# Designing a minibinder against dihydroneopterin aldolase

How can a small helical protein grip a surface where greasy side chains lie among acidic ones? Covering the first is favorable, but stripping water from the second is costly unless a polar partner takes its place. This site on dihydroneopterin aldolase from Nocardioides posed that problem for a 68-residue minibinder. However believable they seem, all structures and binding effects here were computed, not measured.

Target sequence: MSDELTIAGIEAFGHHGVFDFERREGQVFIIDLTLGLDTAPAAASDDLRDTVDYGSLVAKVKTAVETDPVDLIERLADRLANVALGDDRVEWARVTVHKPDAPIDATFRDVALTITRNKRTDS

Starting binder: GRGMREEDLAELARILEEALRRRLTSEEVYIVLYEFQQANNIDPIAFAPYRRAFMREYRRRLEELERQ

In silico complex, binder last:
Amino acid sequence: MSDELTIAGIEAFGHHGVFDFERREGQVFIIDLTLGLDTAPAAASDDLRDTVDYGSLVAKVKTAVETDPVDLIERLADRLANVALGDDRVEWARVTVHKPDAPIDATFRDVALTITRNKRTDS
Amino acid sequence: GRGMREEDLAELARILEEALRRRLTSEEVYIVLYEFQQANNIDPIAFAPYRRAFMREYRRRLEELERQ
């Protein structure tokens, strides 16, 4: 049973999308992360070395959105989950990618994709 | 982040006229709008309808200038 750390509303400007104008012009993306971890060691020690460095993680997420454009938000979300899973303490990651300026000819508030990835994928 | 306020609309109007004067590219305008939204702590999802409307008007106004 994992404790959860949530970092919500990470804003980054990126050029992901299938259309040439998206690649050229860019748009804002908003990222929510929830990390599954065990907080007991950090609670006992009160030591930063026993928990996830979420400041560093946010910086890595921001950079990953800002660079190396991809076509699909599914691929972006997967990339960001792998960034989060790079910390040994993280047992699983849930990532939401918001793309509120998605080029859809309709009235809407948001487009968002949520995925979950577990560290144990051995086969 | 917060919702939009009346003074934000006034500032967007000034941004539009400045962007037109400078003949900014659509990317440059999106970046200006992103920076405006962040500087004012505006919820980026709440801002999206205004950002989309701004870009429609900006493109329309640029096209108009090219006909002059």
């Amino acid at each position: 049973m994992s404790d959860e750390l949530t970092i919500a509303g990470i804003e980054a400007f990126g050029h992901h999308g299938v259309f040439d104008f998206e690649r050229r012009e860019g748009q804002v993306f908003i990222i929510d992360l929830t990390l599954g971890l065990d907080t007991a060691p950090a609670a006992a020690s009160d030591d930063l070395r026993d928990t996830v460095d979420y400041g560093s993680l946010v910086a890595k997420v921001k950079t990953a959105v800002e660079t190396d454009p991809v076509d699909l938000i599914e691929r972006l979300a997967d990339r960001l989950a792998n960034v989060a899973l790079g910390d040994d303490r993280v047992e699983w990651a849930r990532v939401t990618v918001h793309k509120p300026d998605a080029p859809i000819d309709a009235t809407f508030r948001d487009v968002a994709l949520t995925i979950t990835r577990n560290k144990r994928t051995d086969s | 982040g917060r919702g939009m306020r009346e003074e934000d609309l006034a500032e967007l109007a000034r941004i539009l006229e400045e962007a037109l004067r400078r003949r900014l590219t659509s990317e440059e305008v999106y970046i200006v709008l992103y920076e405006f939204q962040q500087a004012n702590n505006i919820d980026p999802i709440a801002f999206a309808p205004y950002r989309r409307a701004f870009m429609r008007e900006y493109r329309r106004r640029l096209e108009e200038l090219e006909r002059q």

The binder's helix 2 lay against target Glu11, Phe13, His15, Glu25 and Val28, while helix 3 reached the region around target Pro100 and Asp101. Each mutant was compared with the parent sequence, the best design up to that point.

## V32A/Y34F/Y58L/L62R

Upon V32A/Y34F/Y58L/L62R, the complex was predicted to form far less readily. No reliable pose emerged. Only binder Tyr34 had steadily touched the target, resting on Phe13 and Val28 and hydrogen-bonding to the Glu11 backbone. Phenylalanine lacks that hydroxyl, but the other edits could also have disturbed the binder's fold.

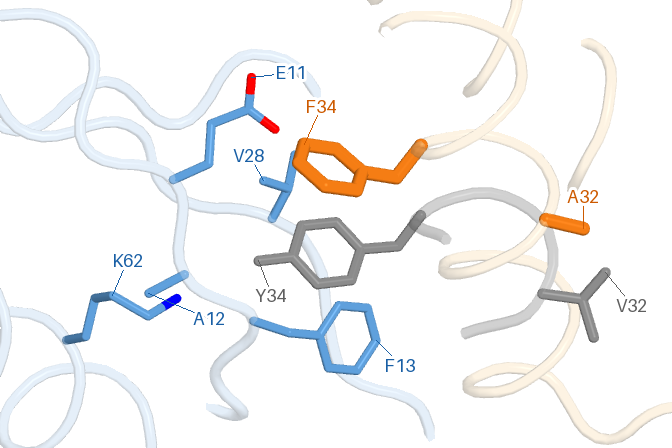
Y34F and V32A near target Glu11, Phe13 and Val28, with old side chains gray, new ones orange and target residues blue. Each close-up shows one of several predicted models, with close polar atoms joined by dashes; some don't hold up in repeat predictions, and the text doesn't count them.

## Y30R/Y58L

With Y30R/Y58L in place, the binder was predicted to bind far better. Binder Arg30 kept the tyrosine's contacts with target Phe13 and Glu25 and added a salt bridge to Glu25. Arginine's hydrocarbon stem and charged tip suit such mixed neighbors, though Y58L, away from the interface, may have contributed. The gain came despite lost salt bridges from binder Arg52 to target Asp101 and binder Arg59 to target Glu25. This mutant became the parent sequence.

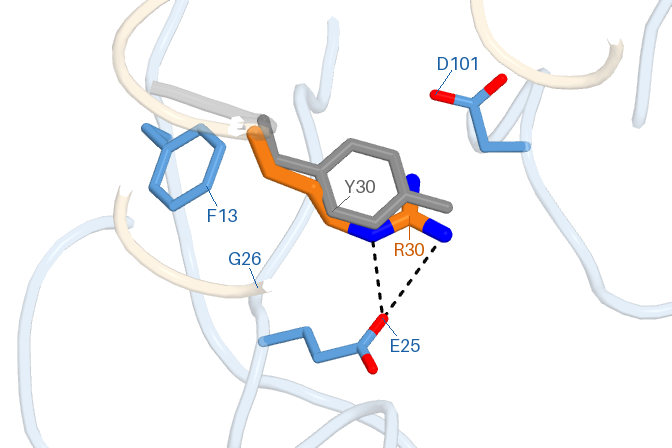
Y30R with target Phe13, Glu25 and Asp101.

## S26T/I31T/A48G/R52Y

S26T/I31T/A48G/R52Y was a probable large impairment, and left the binder's placement uncertain. Binder Ser26 had touched target Glu25, Ile31 had met Phe13, and Ala48 and Arg52 had engaged Pro100, the arginine through a backbone hydrogen bond. Reduced nonpolar contact or a helix loosened by glycine could have been responsible.

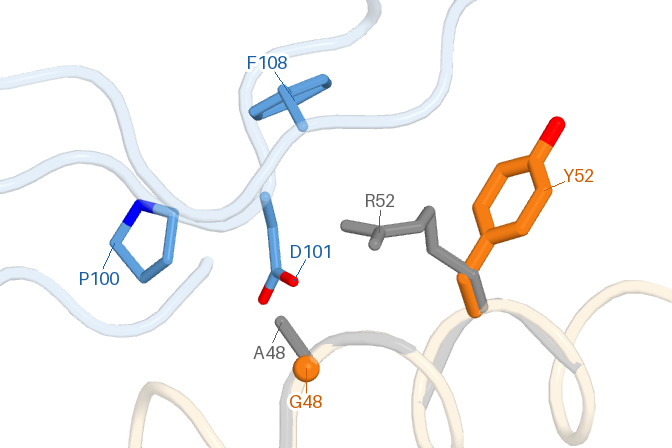
R52Y and A48G laid onto the parent's pose, near target Pro100, Asp101 and Phe108.

## S26E/E27Q/I31F/R52M

Upon S26E/E27Q/I31F/R52M, predicted binding fell sharply. No dependable pose was found. Glutamate at binder position 26 may have repelled target Glu25, and methionine could not replace Arg52's hydrogen bond to the target backbone.

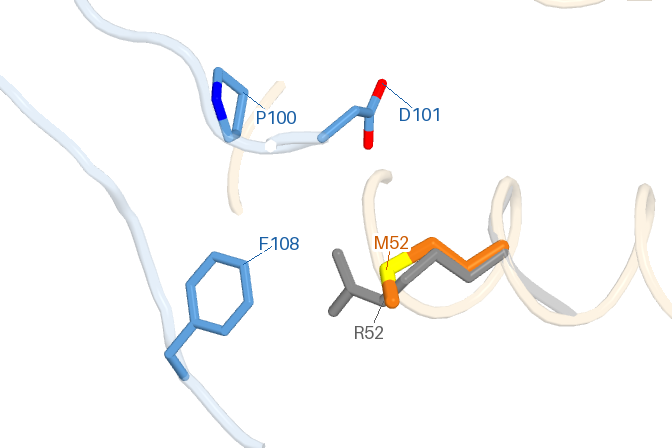
R52M laid onto the parent's pose, near target Pro100, Asp101 and Phe108.

## S26H/Y34L/Q38Y

With S26H/Y34L/Q38Y, the binder was expected to bind much worse. Its position was unresolved. In the parent sequence, Tyr34 covered target Ala12, Phe13 and Val28, and Gln38 hydrogen-bonded to target Glu11. Replacing both the flat ring and the amide perhaps spoiled that fit.

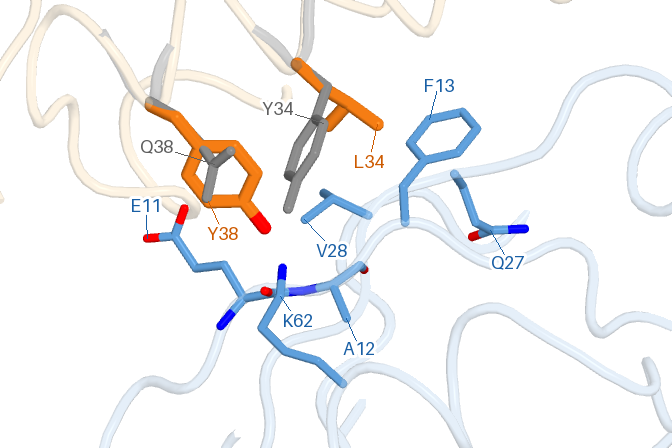
Y34L and Q38Y laid onto the parent's pose, near target Glu11, Phe13 and Val28.

## S26P/D43E/A48M

S26P/D43E/A48M registered as a probable major setback. The binder adopted a different pose: Pro26 lost the contact with target Glu25, Glu43 lost a faint one with target Arg109, and Met48 met target Pro103 instead of Pro100. Methionine may have been too large for alanine's spot.

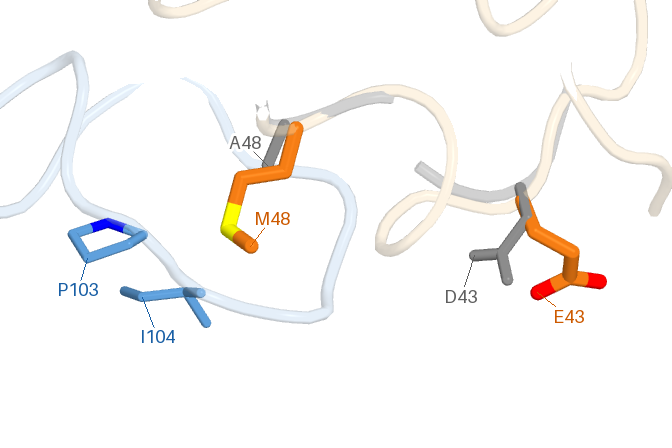
A48M and D43E near target Pro103 and Ile104, with the old binder laid onto the new pose.

## Y34L/P44R/I45F/A48N

Upon Y34L/P44R/I45F/A48N, the modelled complex formed much less readily. Its geometry was uncertain. Binder Pro44 had fitted against target Glu11 and Ile30, and Ile45 against His98, Pro100, Arg109 and Asp110. Bulkier replacements may have crowded this end of helix 3.

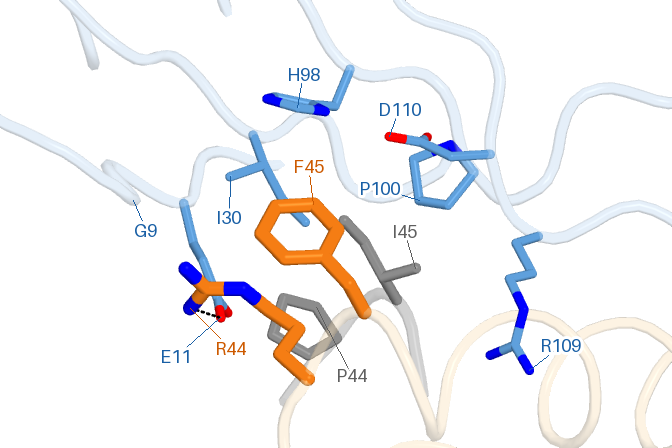
I45F and P44R near target Glu11, Ile30, His98 and Pro100.

## E27K/R30F

With E27K/R30F, the binder was predicted to bind far worse, and no trustworthy pose remained. Both binder positions had contacted target Glu25. Phenylalanine could not form Arg30's salt bridge, and a lysine nearby was apparently not enough to rescue the pair.

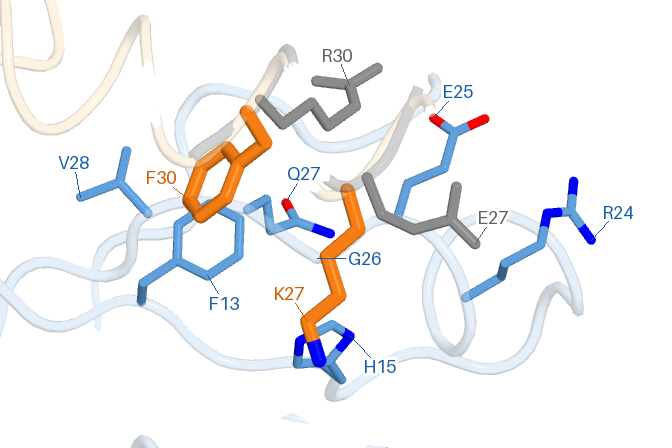
R30F and E27K laid onto the parent's pose, near target Phe13, His15 and Glu25.

## S26D/I31A/Y34N

S26D/I31A/Y34N amounted to a probable severe impairment. The binder could not be placed reliably. Shrinking binder Ile31 and Tyr34 presumably uncovered target Phe13, while Asp26 put an acid where serine had touched target Glu25.

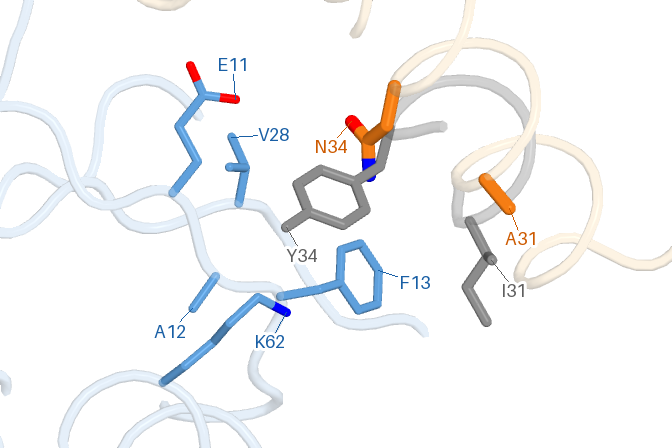
Y34N and I31A near target Glu11, Phe13 and Val28.

## E27Q/Y34W/R51H

Upon E27Q/Y34W/R51H, association was predicted to be far poorer. No clear pose resulted. Histidine, shorter and mostly neutral, was unlikely to keep binder Arg51's salt bridge to target Asp101, and tryptophan may have overfilled Tyr34's place.

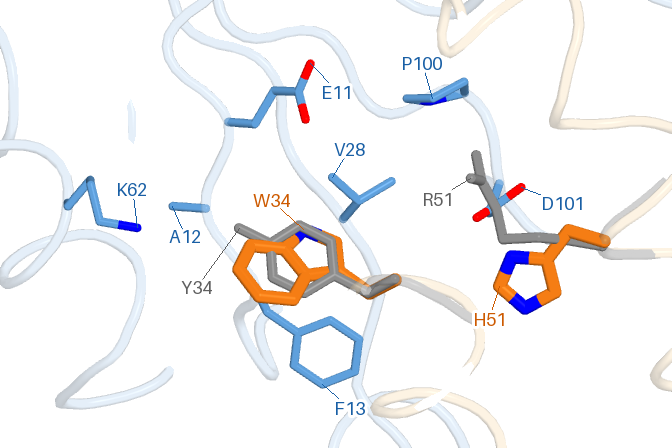
Y34W and R51H laid onto the parent's pose, near target Phe13, Val28 and Asp101.

## E27D/Q37R/Q38E

Carrying E27D/Q37R/Q38E, the binder was expected to bind far worse. Its placement was again doubtful. Both binder glutamines had hydrogen-bonded to target Glu11. Glu38 would set acid against acid, a cost that Arg37 perhaps could not offset.

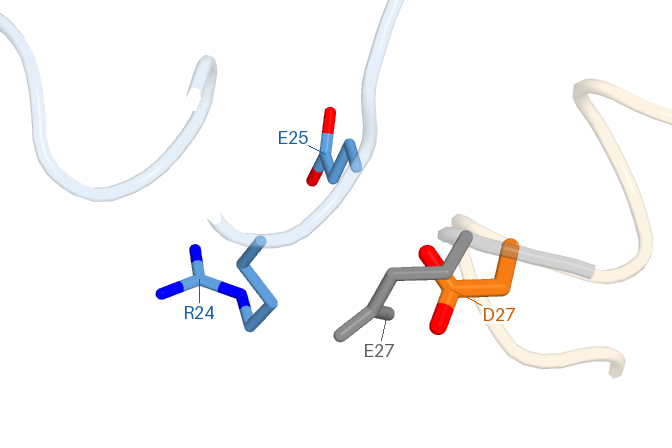
E27D near target Arg24 and Glu25.

## Y34K/A48E

Y34K/A48E was a probable heavy loss, with no settled pose. Both edits brought charge to nonpolar contacts: binder position 34 against target Phe13 and Val28, and position 48 against target Pro100. Burying either charge could have been costly.

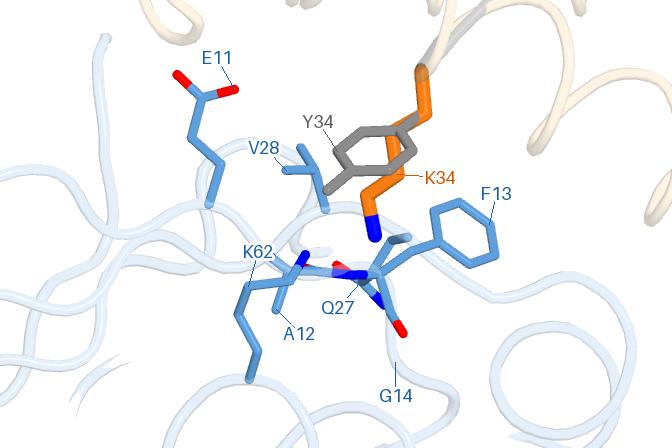
Y34K laid onto the parent's pose, near target Glu11, Phe13 and Val28.

## E27D/Y34W/Q38H

Upon E27D/Y34W/Q38H, the computed complex formed far less readily. No arrangement was convincing. Each edit kept its general chemistry but changed shape, suggesting that this face of helix 2, spanning target Glu25 to Glu11, needed a close fit.

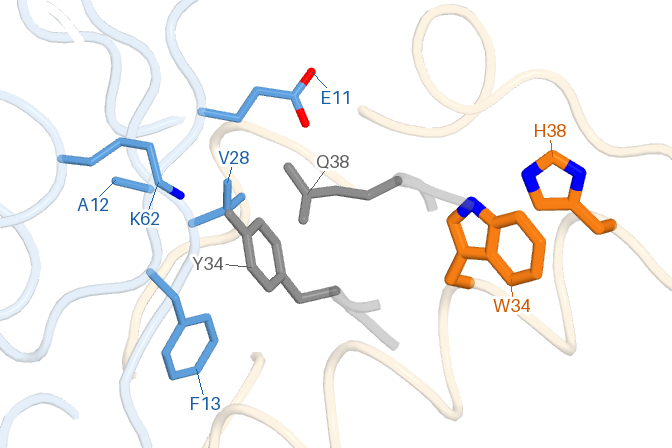
Y34W and Q38H laid onto the parent's pose, near target Glu11, Phe13 and Val28.

## E27W/R30Y

With E27W/R30Y, the binder was expected to bind much worse and lacked a reliable pose. Restoring binder Tyr30 gave up the salt bridge to target Glu25. The starting design had docked with that tyrosine, however, so bulky Trp27 may have shared the blame.

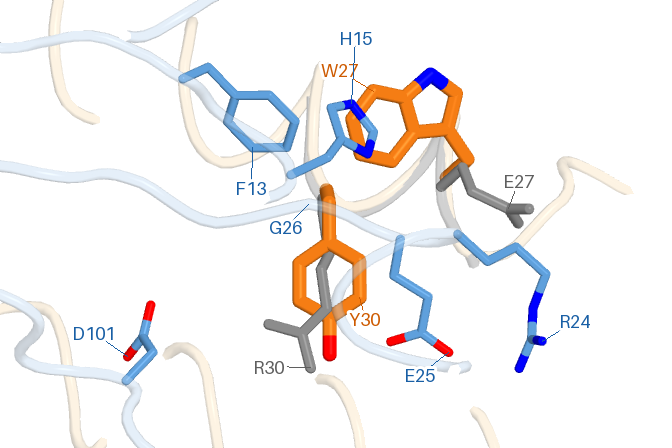
E27W and R30Y laid onto the parent's pose, near target Phe13, His15 and Glu25.

## Y34N/P44K/A48W

Y34N/P44K/A48W came out as a probable large impairment. The pose was undetermined. Asparagine removed the binder's ring from target Phe13, while lysine and tryptophan probably demanded too much room beside target Ile30 and Pro100.

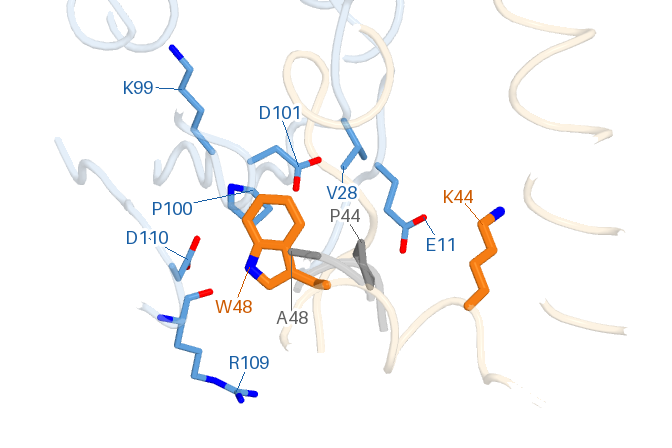
A48W and P44K laid onto the parent's pose, near target Glu11, Pro100 and Asp101.

## I31R/Y34F/A46K/L62R

Upon I31R/Y34F/A46K/L62R, the complex was predicted to form more readily. Binder Arg31 still touched target Phe13, and Phe34 kept Ala12, Phe13 and Val28 while also resting against Glu11. Lys46 and Arg62 made no steady contact, although added positive charge may have suited the acidic site. No single edit could be credited. This mutant became the parent sequence.

Y34F, Y58L and L62R had now all been tolerated, casting suspicion on V32A in the first mutant, though the backgrounds differed.

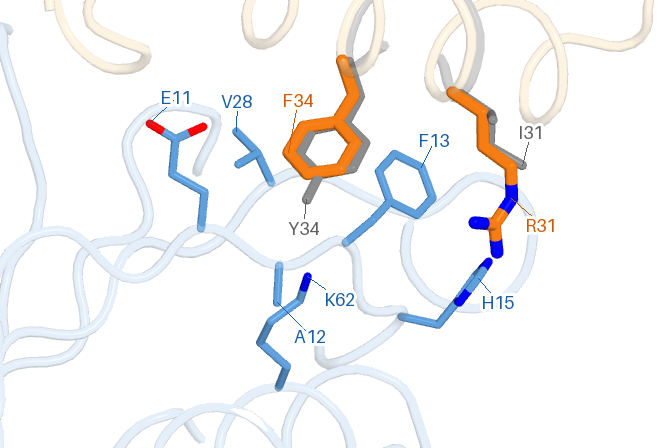
Y34F and I31R with target Glu11, Ala12, Phe13 and Val28.

## A13G/V29A/N41G

With A13G/V29A/N41G, the binder was predicted to bind better. These binder positions, in helix 1, helix 2 and a loop respectively, had no steady target contact before or after, so the contacts did not explain the gain. The edits were kept.

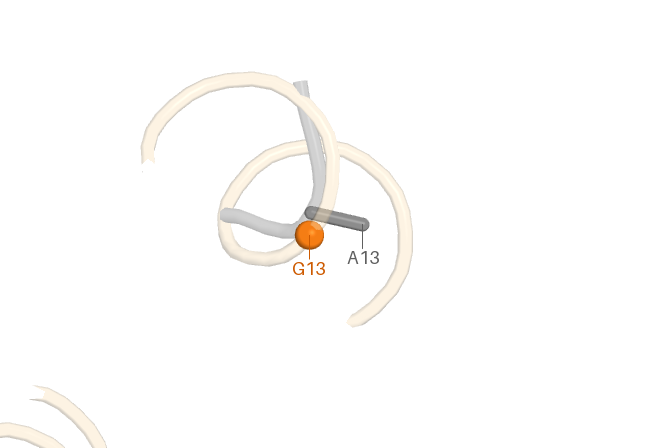
A13G, with no target residue close enough to be drawn.

## What the target wants from a binder

That last mutant was the best overall. It carried A13G/V29A/Y30R/I31R/Y34F/N41G/A46K/Y58L/L62R, had a confidently modelled interface, and was predicted to bind far better than the starting design.

Final binder: GRGMREEDLAELGRILEEALRRRLTSEEARRVLFEFQQANGIDPIKFAPYRRAFMRELRRRREELERQ

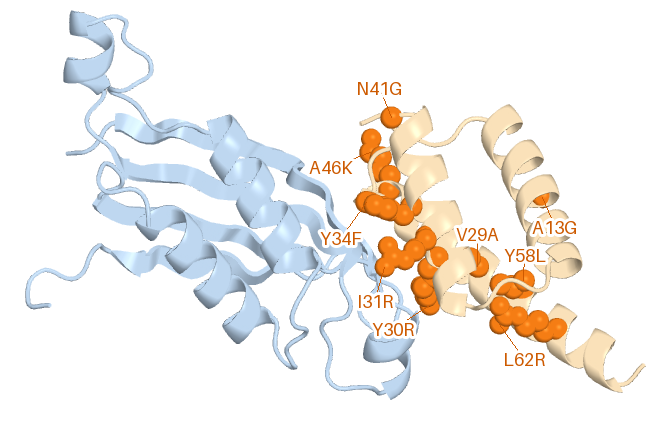
The final complex, with the target pale blue, the binder pale orange and side chains differing from the start as orange spheres.

On binder helix 2, the predictions favored arginine at 30, spanning target Phe13 and Glu25. They also favored a side chain with a substantial hydrocarbon portion at 31 (isoleucine or arginine) and a six-membered aromatic ring at 34, over target Phe13 and Val28. Around that center, binder Gln37 and Gln38 hydrogen-bonded to target Glu11, Glu27 hydrogen-bonded to target His15, and small Ser26 sat against target Glu25.

On helix 3, the favored designs kept compact nonpolar residues: Pro44 against target Ile30, and Ile45 and Ala48 against target Pro100. Binder Arg51 paired with target Asp101, and Arg52 reached the Pro100 backbone.

The predictions disfavored mutants with acids at binder positions 26 or 38, bulk at 44, 45 or 48, a non-aromatic or oversized residue at 34, or loss of Arg30. Because edits always came in groups, these preferences were inferred from combinations and remain untested one by one.